User: A tyrosine sits between the active-site cysteines of this Aeromonadaceae glutaredoxin. How does a nanobody engage it?

Target: MSLPAVSDLNRLSLYMRPSCPYCVRVADFCGQAEIALENRNIAEGIHLEALMTGGGKRQVPCLQIIDDQGQSHWLYESLDIIGYLKQQFAI

Starting nanobody: QLQLVESGGGLVQAGGSLRLSCTASGSATDMGWFRQGPGKEREFVASIEVRGGKAYYVDSVKGRFTISRDNAKNTLYLQMNSLKSEDTAVYYCAADRTGSDEDFDHWGKGTRVTVSS

This is the structural model for those sequences.
Amino acid sequence: MSLPAVSDLNRLSLYMRPSCPYCVRVADFCGQAEIALENRNIAEGIHLEALMTGGGKRQVPCLQIIDDQGQSHWLYESLDIIGYLKQQFAI
Amino acid sequence: QLQLVESGGGLVQAGGSLRLSCTASGSATDMGWFRQGPGKEREFVASIEVRGGKAYYVDSVKGRFTISRDNAKNTLYLQMNSLKSEDTAVYYCAADRTGSDEDFDHWGKGTRVTVSS
């Protein structure tokens, strides 16, 4: 199933830990591309609960994508997240 | 099965330099350095994609530390310059063999770095 297309950063949130190398990989890309994602640190219980309920596993980074109907899609894997962002923002 | 052996730690004065080495017994997709200071949690320092050589750093070490790898010797390096007292820690070499974003699962025993003022 294909991921929704979005053009508004307000529909994206990155679930992460600051000490995670793969999260740093996504942050490095976003900095170079001037993409300011909302970060949700899973050290906060509410963010960990949302990740587990929505995504299904305690792995970071994970991008939450909210579609036009308000439904969340959960994209794991730093390289796949970067690929998605490149596609959505024409980079 | 993958073994990682660090070396190069020691006592150094603030402003000084050290180079850490880590010899690996096998292959990995990503390798990196973590550190744990006294009474602190282990924190990420730097990593390198084995394929392609792209490196990543936490902000606190950018411009001071350089991670690199010698493919022929299967050896990872961390060149640490302009050392500060807050860099005092046990430094661990780590590797991820899965090809995915799972946590690094192979660790060395660590090498101690002490930065005196």

Expert: All structures and binding effects here are computed, with no nanobody ever made or assayed. Numbering runs sequentially along each chain.

That tyrosine, target Y22, takes hydrogen bonds from binder D30 and D96. Binder F34, F44 and F104 gather around neighboring target P21, while binder D30 and E49 form salt bridges with target R25.

User: What do K54->R and D101->M do together?

Expert: Binder K54 forms a salt bridge with target D28, while D101 rests against target Y22 and P61 and hydrogen-bonds to E77 and S78. The variant is a far poorer predicted binder. R54 keeps the bridge and adds a hydrogen bond to target Q32, but M101 only grazes target Q59. Losing the aspartate's network is the likelier cause.

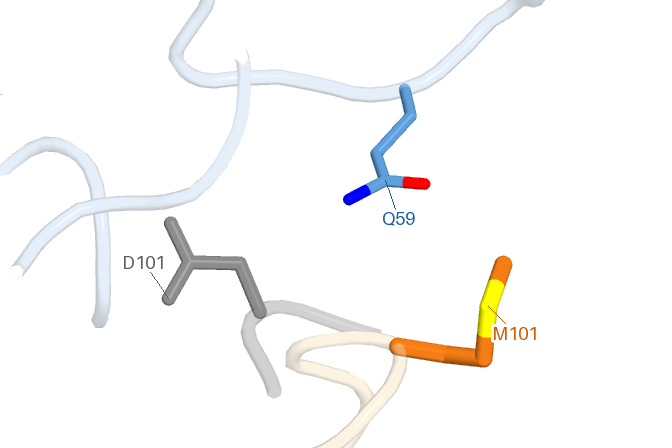
D101->M near target Q59, with the old binder overlaid on the new pose (old side chain gray, new orange, target blue). Each close-up shows one of several predicted models, with close polar atoms joined by dashes; the discussion ignores those that don't recur across predictions.

User: What about S100->T?

Expert: Binder S100 brushes target Y22 and E77. The mutation is predicted to be neutral and is not kept. Threonine makes the same faint contacts, so its extra methyl seems to add little.

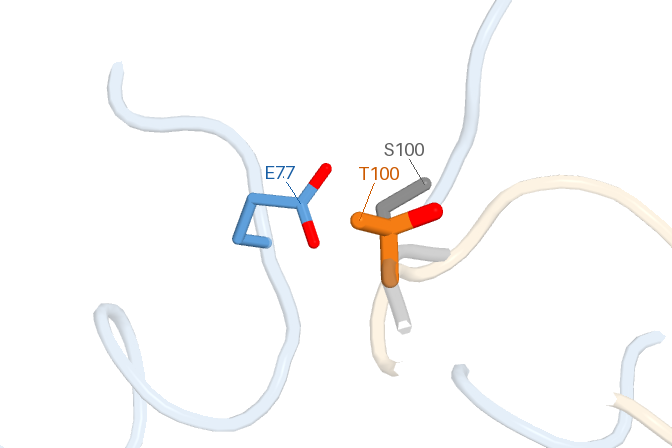
S100->T beside target E77.

User: And G52->S together with S100->T?

Expert: Binder G52 has no lasting target contact, and S100 skims target Y22 and E77. The pair is expected to help, and this variant becomes the parent for later mutations. Contacts are unchanged and do not explain the gain. Since S100->T alone is neutral, G52->S or the combination seems responsible.

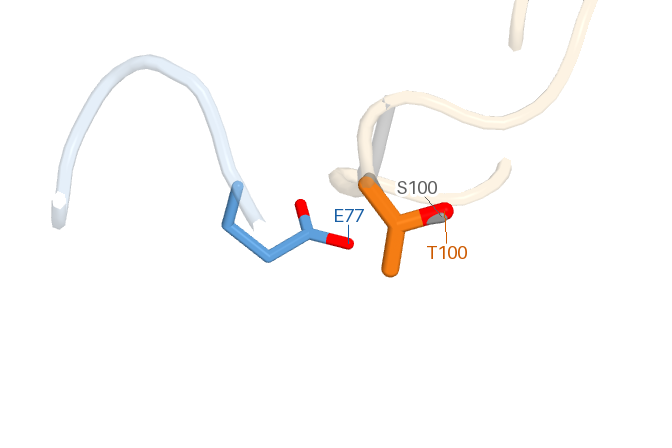
S100->T in the double variant, beside target E77.

User: How does T100->Y fare?

Expert: Binder T100 lightly touches target Y22 and E77. Computed binding goes down sharply. Y100 finds no stable partner, binder D101 loses its packing against target Y22 and P61 and its backbone bond to E77, and binder E102 approaches the like-charged E77. The bulky ring probably rearranges the loop.

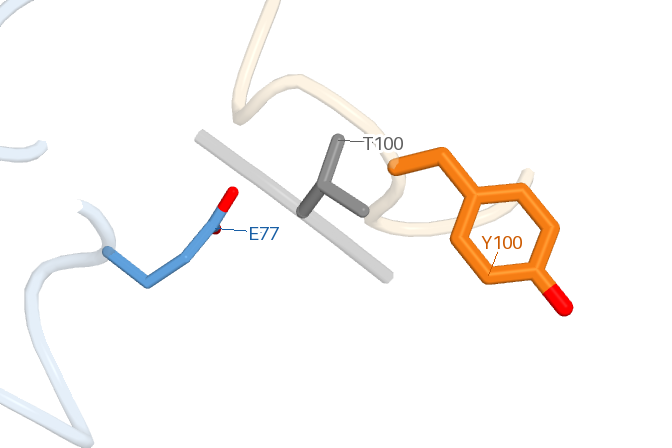
T100->Y near target E77.

User: What happens with D30->I and Y56->N?

Expert: Binder D30 bonds to target Y22 and R25, and Y56 lies against target R25 and D28. The pair is predicted to be deleterious. N56 still meets R25 and hydrogen-bonds to D28, but I30 makes only glancing contact. The lost polar bonds may outweigh the new ones, though either mutation could be responsible.

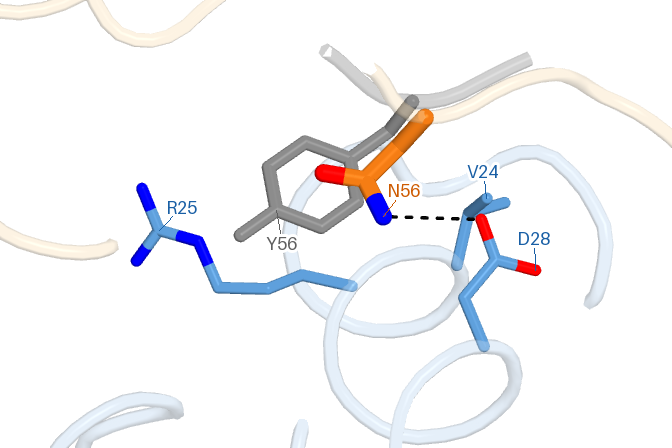
Y56->N with target V24, R25 and D28.

User: And D96->N?

Expert: Binder D96 hydrogen-bonds to target Y22. The mutation is predicted to boost binding and joins the parent. N96 keeps that bond. A neutral amide plausibly costs less to bury than a carboxylate, and may ease repulsion within this acidic loop.

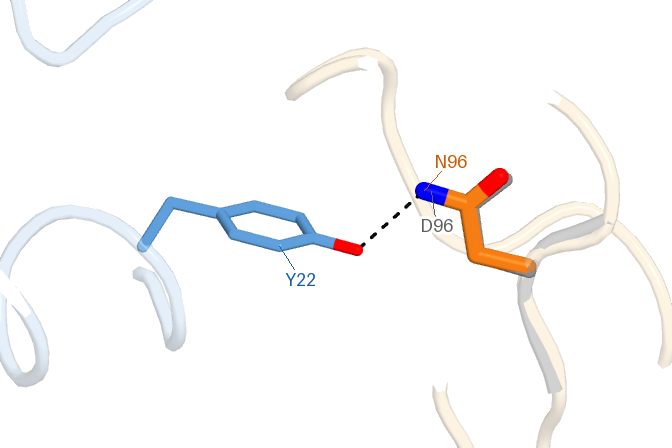
D96->N beside target Y22.

User: What about T100->E with D101->M?

Expert: Binder T100 grazes target Y22 and E77, while D101 nestles among target Y22, P61, E77 and S78. The pair is expected to hurt. The pose shifts, and neither new residue holds a target contact. Methionine cannot replace the aspartate's side-chain hydrogen bonds, which probably contributes.

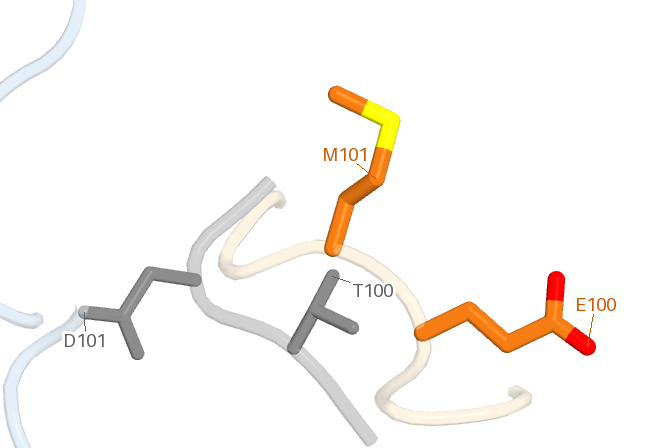
T100->E and D101->M, with the old binder overlaid on the new pose.

User: What does E102->Y do?

Expert: Binder E102 only brushes target Y22 and Q59. This variant is a poorer predicted binder. Y102 retains just the faint Q59 contact, and binder D103 loses its salt bridge to target R17, suggesting an indirect effect on the loop.

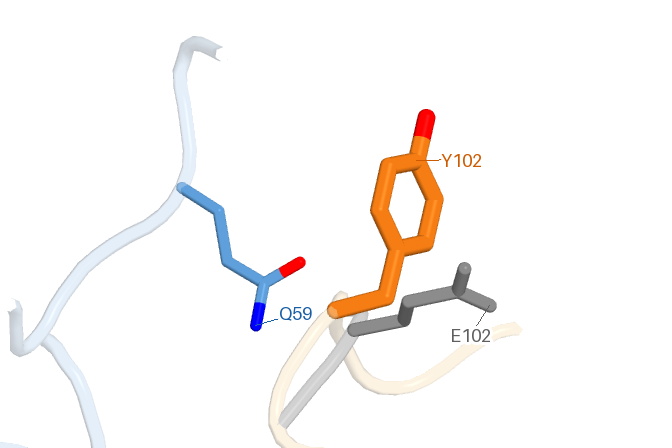
E102->Y near target Q59.

User: And R97->Q?

Expert: Binder R97 has no persistent target contact. Computed binding stays about level, so the parent stands. Q97 also lacks a target partner. Binder T100 gains a backbone hydrogen bond to target Y22, and binder D101 a salt bridge to target R25, so added contacts need not mean improvement.

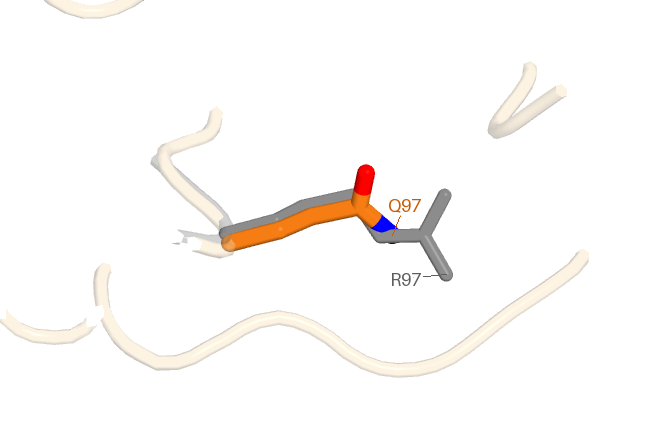
R97->Q, with no target residue close enough to draw.

User: How about T100->N with F104->W?

Expert: Binder T100 skims target Y22 and E77, and F104 presses against target P21 and Y22. The pair is predicted to diminish binding greatly. Both replacements keep those contacts, but binder F44 parts from target S19 and binder D103 from target R17. The larger indole may crowd the site, though its effect is not isolated.

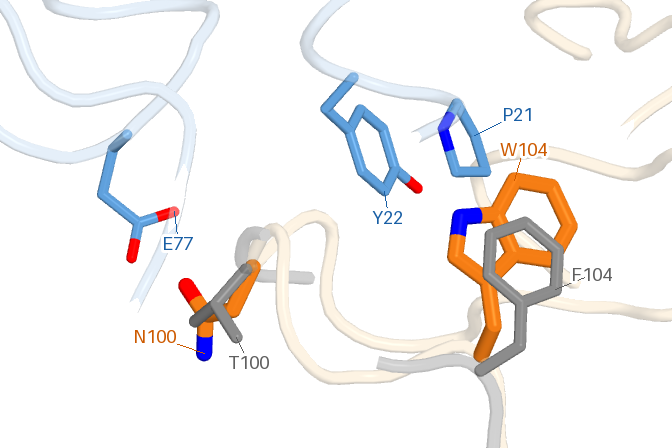
F104->W and T100->N with target P21, Y22 and E77.

User: What about D30->M and N96->M?

Expert: Both binder residues hydrogen-bond to target Y22, and D30 also pairs with target R25. The variant is a far poorer predicted binder. No reliable pose emerges, so new contacts cannot be described. Stripping these polar partners from Y22 is a plausible cause.

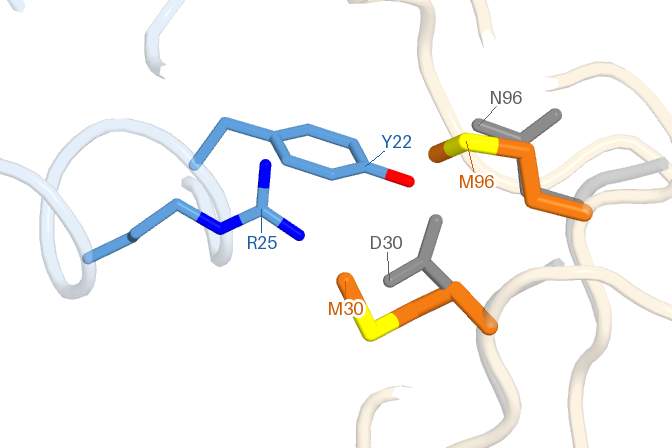
D30->M and N96->M overlaid on the parent's pose, with target Y22 and R25.

User: And D105->A?

Expert: Binder D105 makes no sustained contact with the target. Computed binding goes up, and the mutation is carried forward. A105 has no target partner either, so contacts offer no explanation. Removing charge from an acid-rich loop might favor its bound shape.

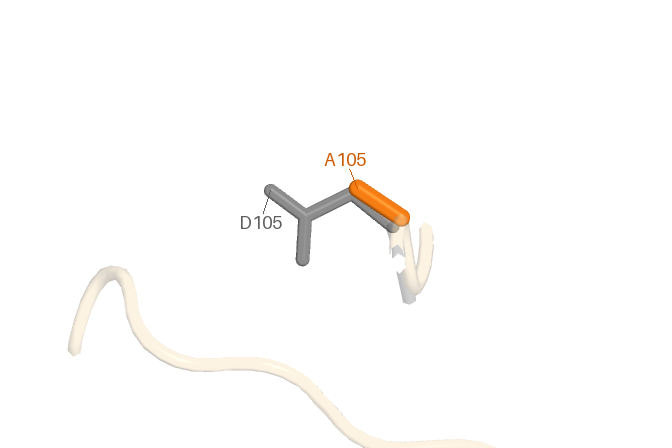
D105->A, with no target residue close enough to draw.

User: What does Y56->F do?

Expert: Binder Y56 leans on target R25 and D28. The mutation is predicted to be neutral and is left out. F56 packs the same way, and binder K62 gains a salt bridge to D28. The ring apparently suffices without its hydroxyl.

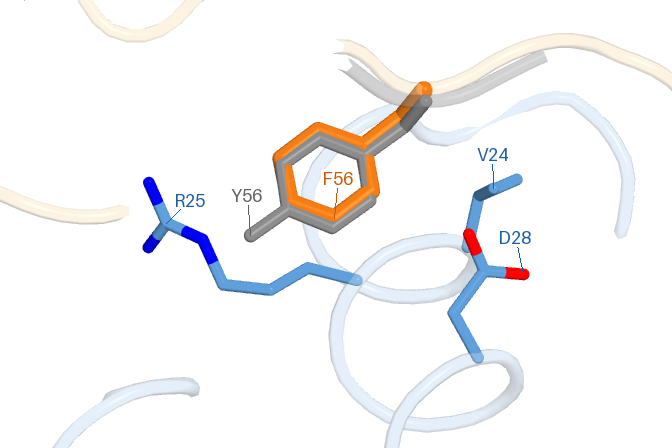
Y56->F with target V24, R25 and D28.

User: And D30->S with Y56->R?

Expert: Binder D30 engages target Y22 and R25, and Y56 covers target R25 and D28. The pair is expected to hurt badly, and the variant cannot be placed with confidence. Removing an acid while adding a positive charge near R25 is probably unfavorable.

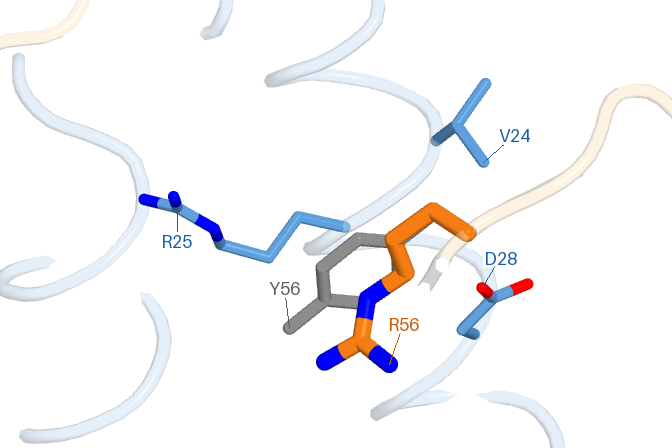
Y56->R with target V24, R25 and D28.

User: How does E102->G fare?

Expert: Binder E102 has only faint contact with target Y22 and Q59. The mutation is predicted to be strongly deleterious. G102 still grazes Q59, while binder F44 loses the backbone hydrogen bond it makes to target S19 in the parent. With tyrosine also poorer here, glutamate may support the loop's shape.

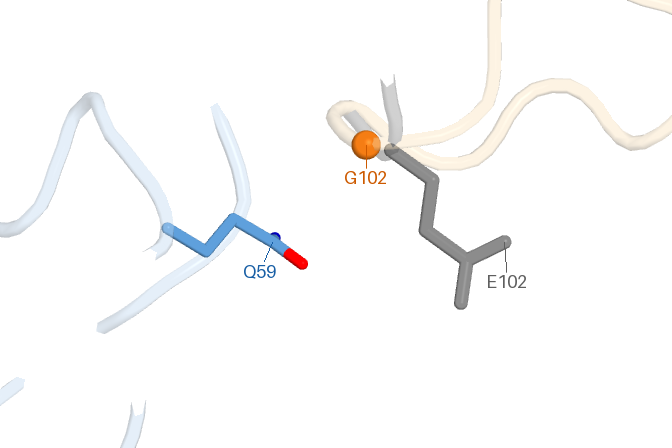
E102->G near target Q59.

User: What about K54->R alone?

Expert: In this parent, binder K54 merely brushes target D28 and Q32. Computed binding is essentially unchanged, and lysine stays. R54 holds no target contact, so the position looks peripheral. That points to D101->M in the first variant, although the parent differs.

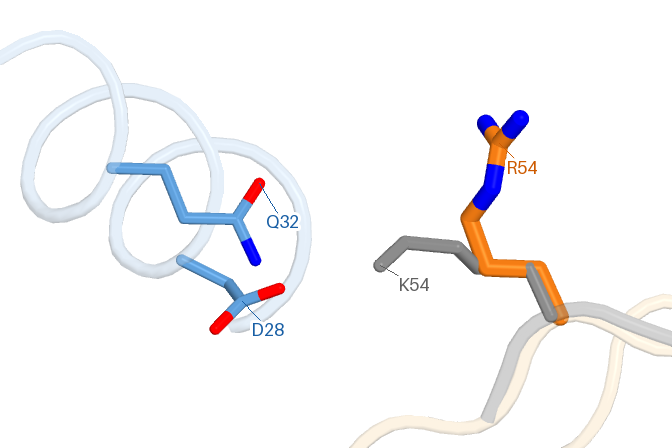
K54->R near target D28 and Q32.

User: And D30->Y with E102->N?

Expert: Binder D30 bonds to target Y22 and R25, while E102 skims target Y22 and Q59. Computed binding goes down steeply. N102 gains a hydrogen bond to Q59, but Y30 only rests against R25, without the salt bridge or the Y22 bond. Both mutations may contribute.

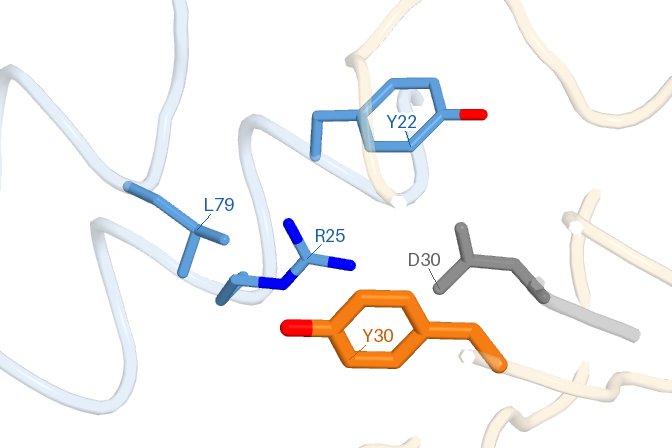
D30->Y with target Y22, R25 and L79.

User: What does E49->D do?

Expert: Binder E49 lies against target R25 and forms a salt bridge with it. The mutation is predicted to be neutral and is not adopted. The shorter D49 loses the packing but keeps the bridge, suggesting that charge matters more than length.

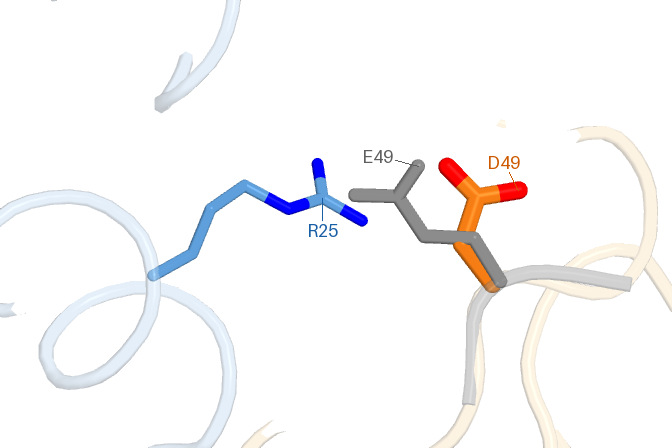
E49->D beside target R25.

User: Which design comes out best?

Expert: The one carrying G52->S, D96->N, S100->T and D105->A is a far better predicted binder than the start, with a confidently modelled interface.

Final nanobody: QLQLVESGGGLVQAGGSLRLSCTASGSATDMGWFRQGPGKEREFVASIEVRSGKAYYVDSVKGRFTISRDNAKNTLYLQMNSLKSEDTAVYYCAANRTGTDEDFAHWGKGTRVTVSS

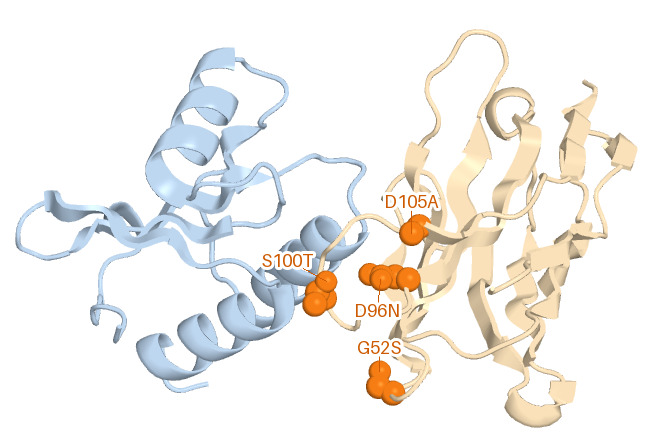
The final complex, with the target pale blue, the binder pale orange and the changed side chains as orange spheres.

User: So what does this target want from a binder?

Expert: The predictions favor polar partners for target Y22, from binder D30 and a neutral amide at 96, and acids facing target R25, from D30 and either glutamate or aspartate at 49. Binder F34, F44 and F104 enclose target P21, though the first two are never varied. Tyrosine or phenylalanine suits binder position 56, and D101 supplies hydrogen bonds to target E77 and S78.

Around that core, they favor a small residue at binder position 100, glutamate at 102, alanine over aspartate at 105, and probably serine at 52. They argue against tyrosine at 100 and against replacing E102. Replacing D30 or D101, or enlarging F104, also looks unfavorable, though that evidence comes only from paired mutations.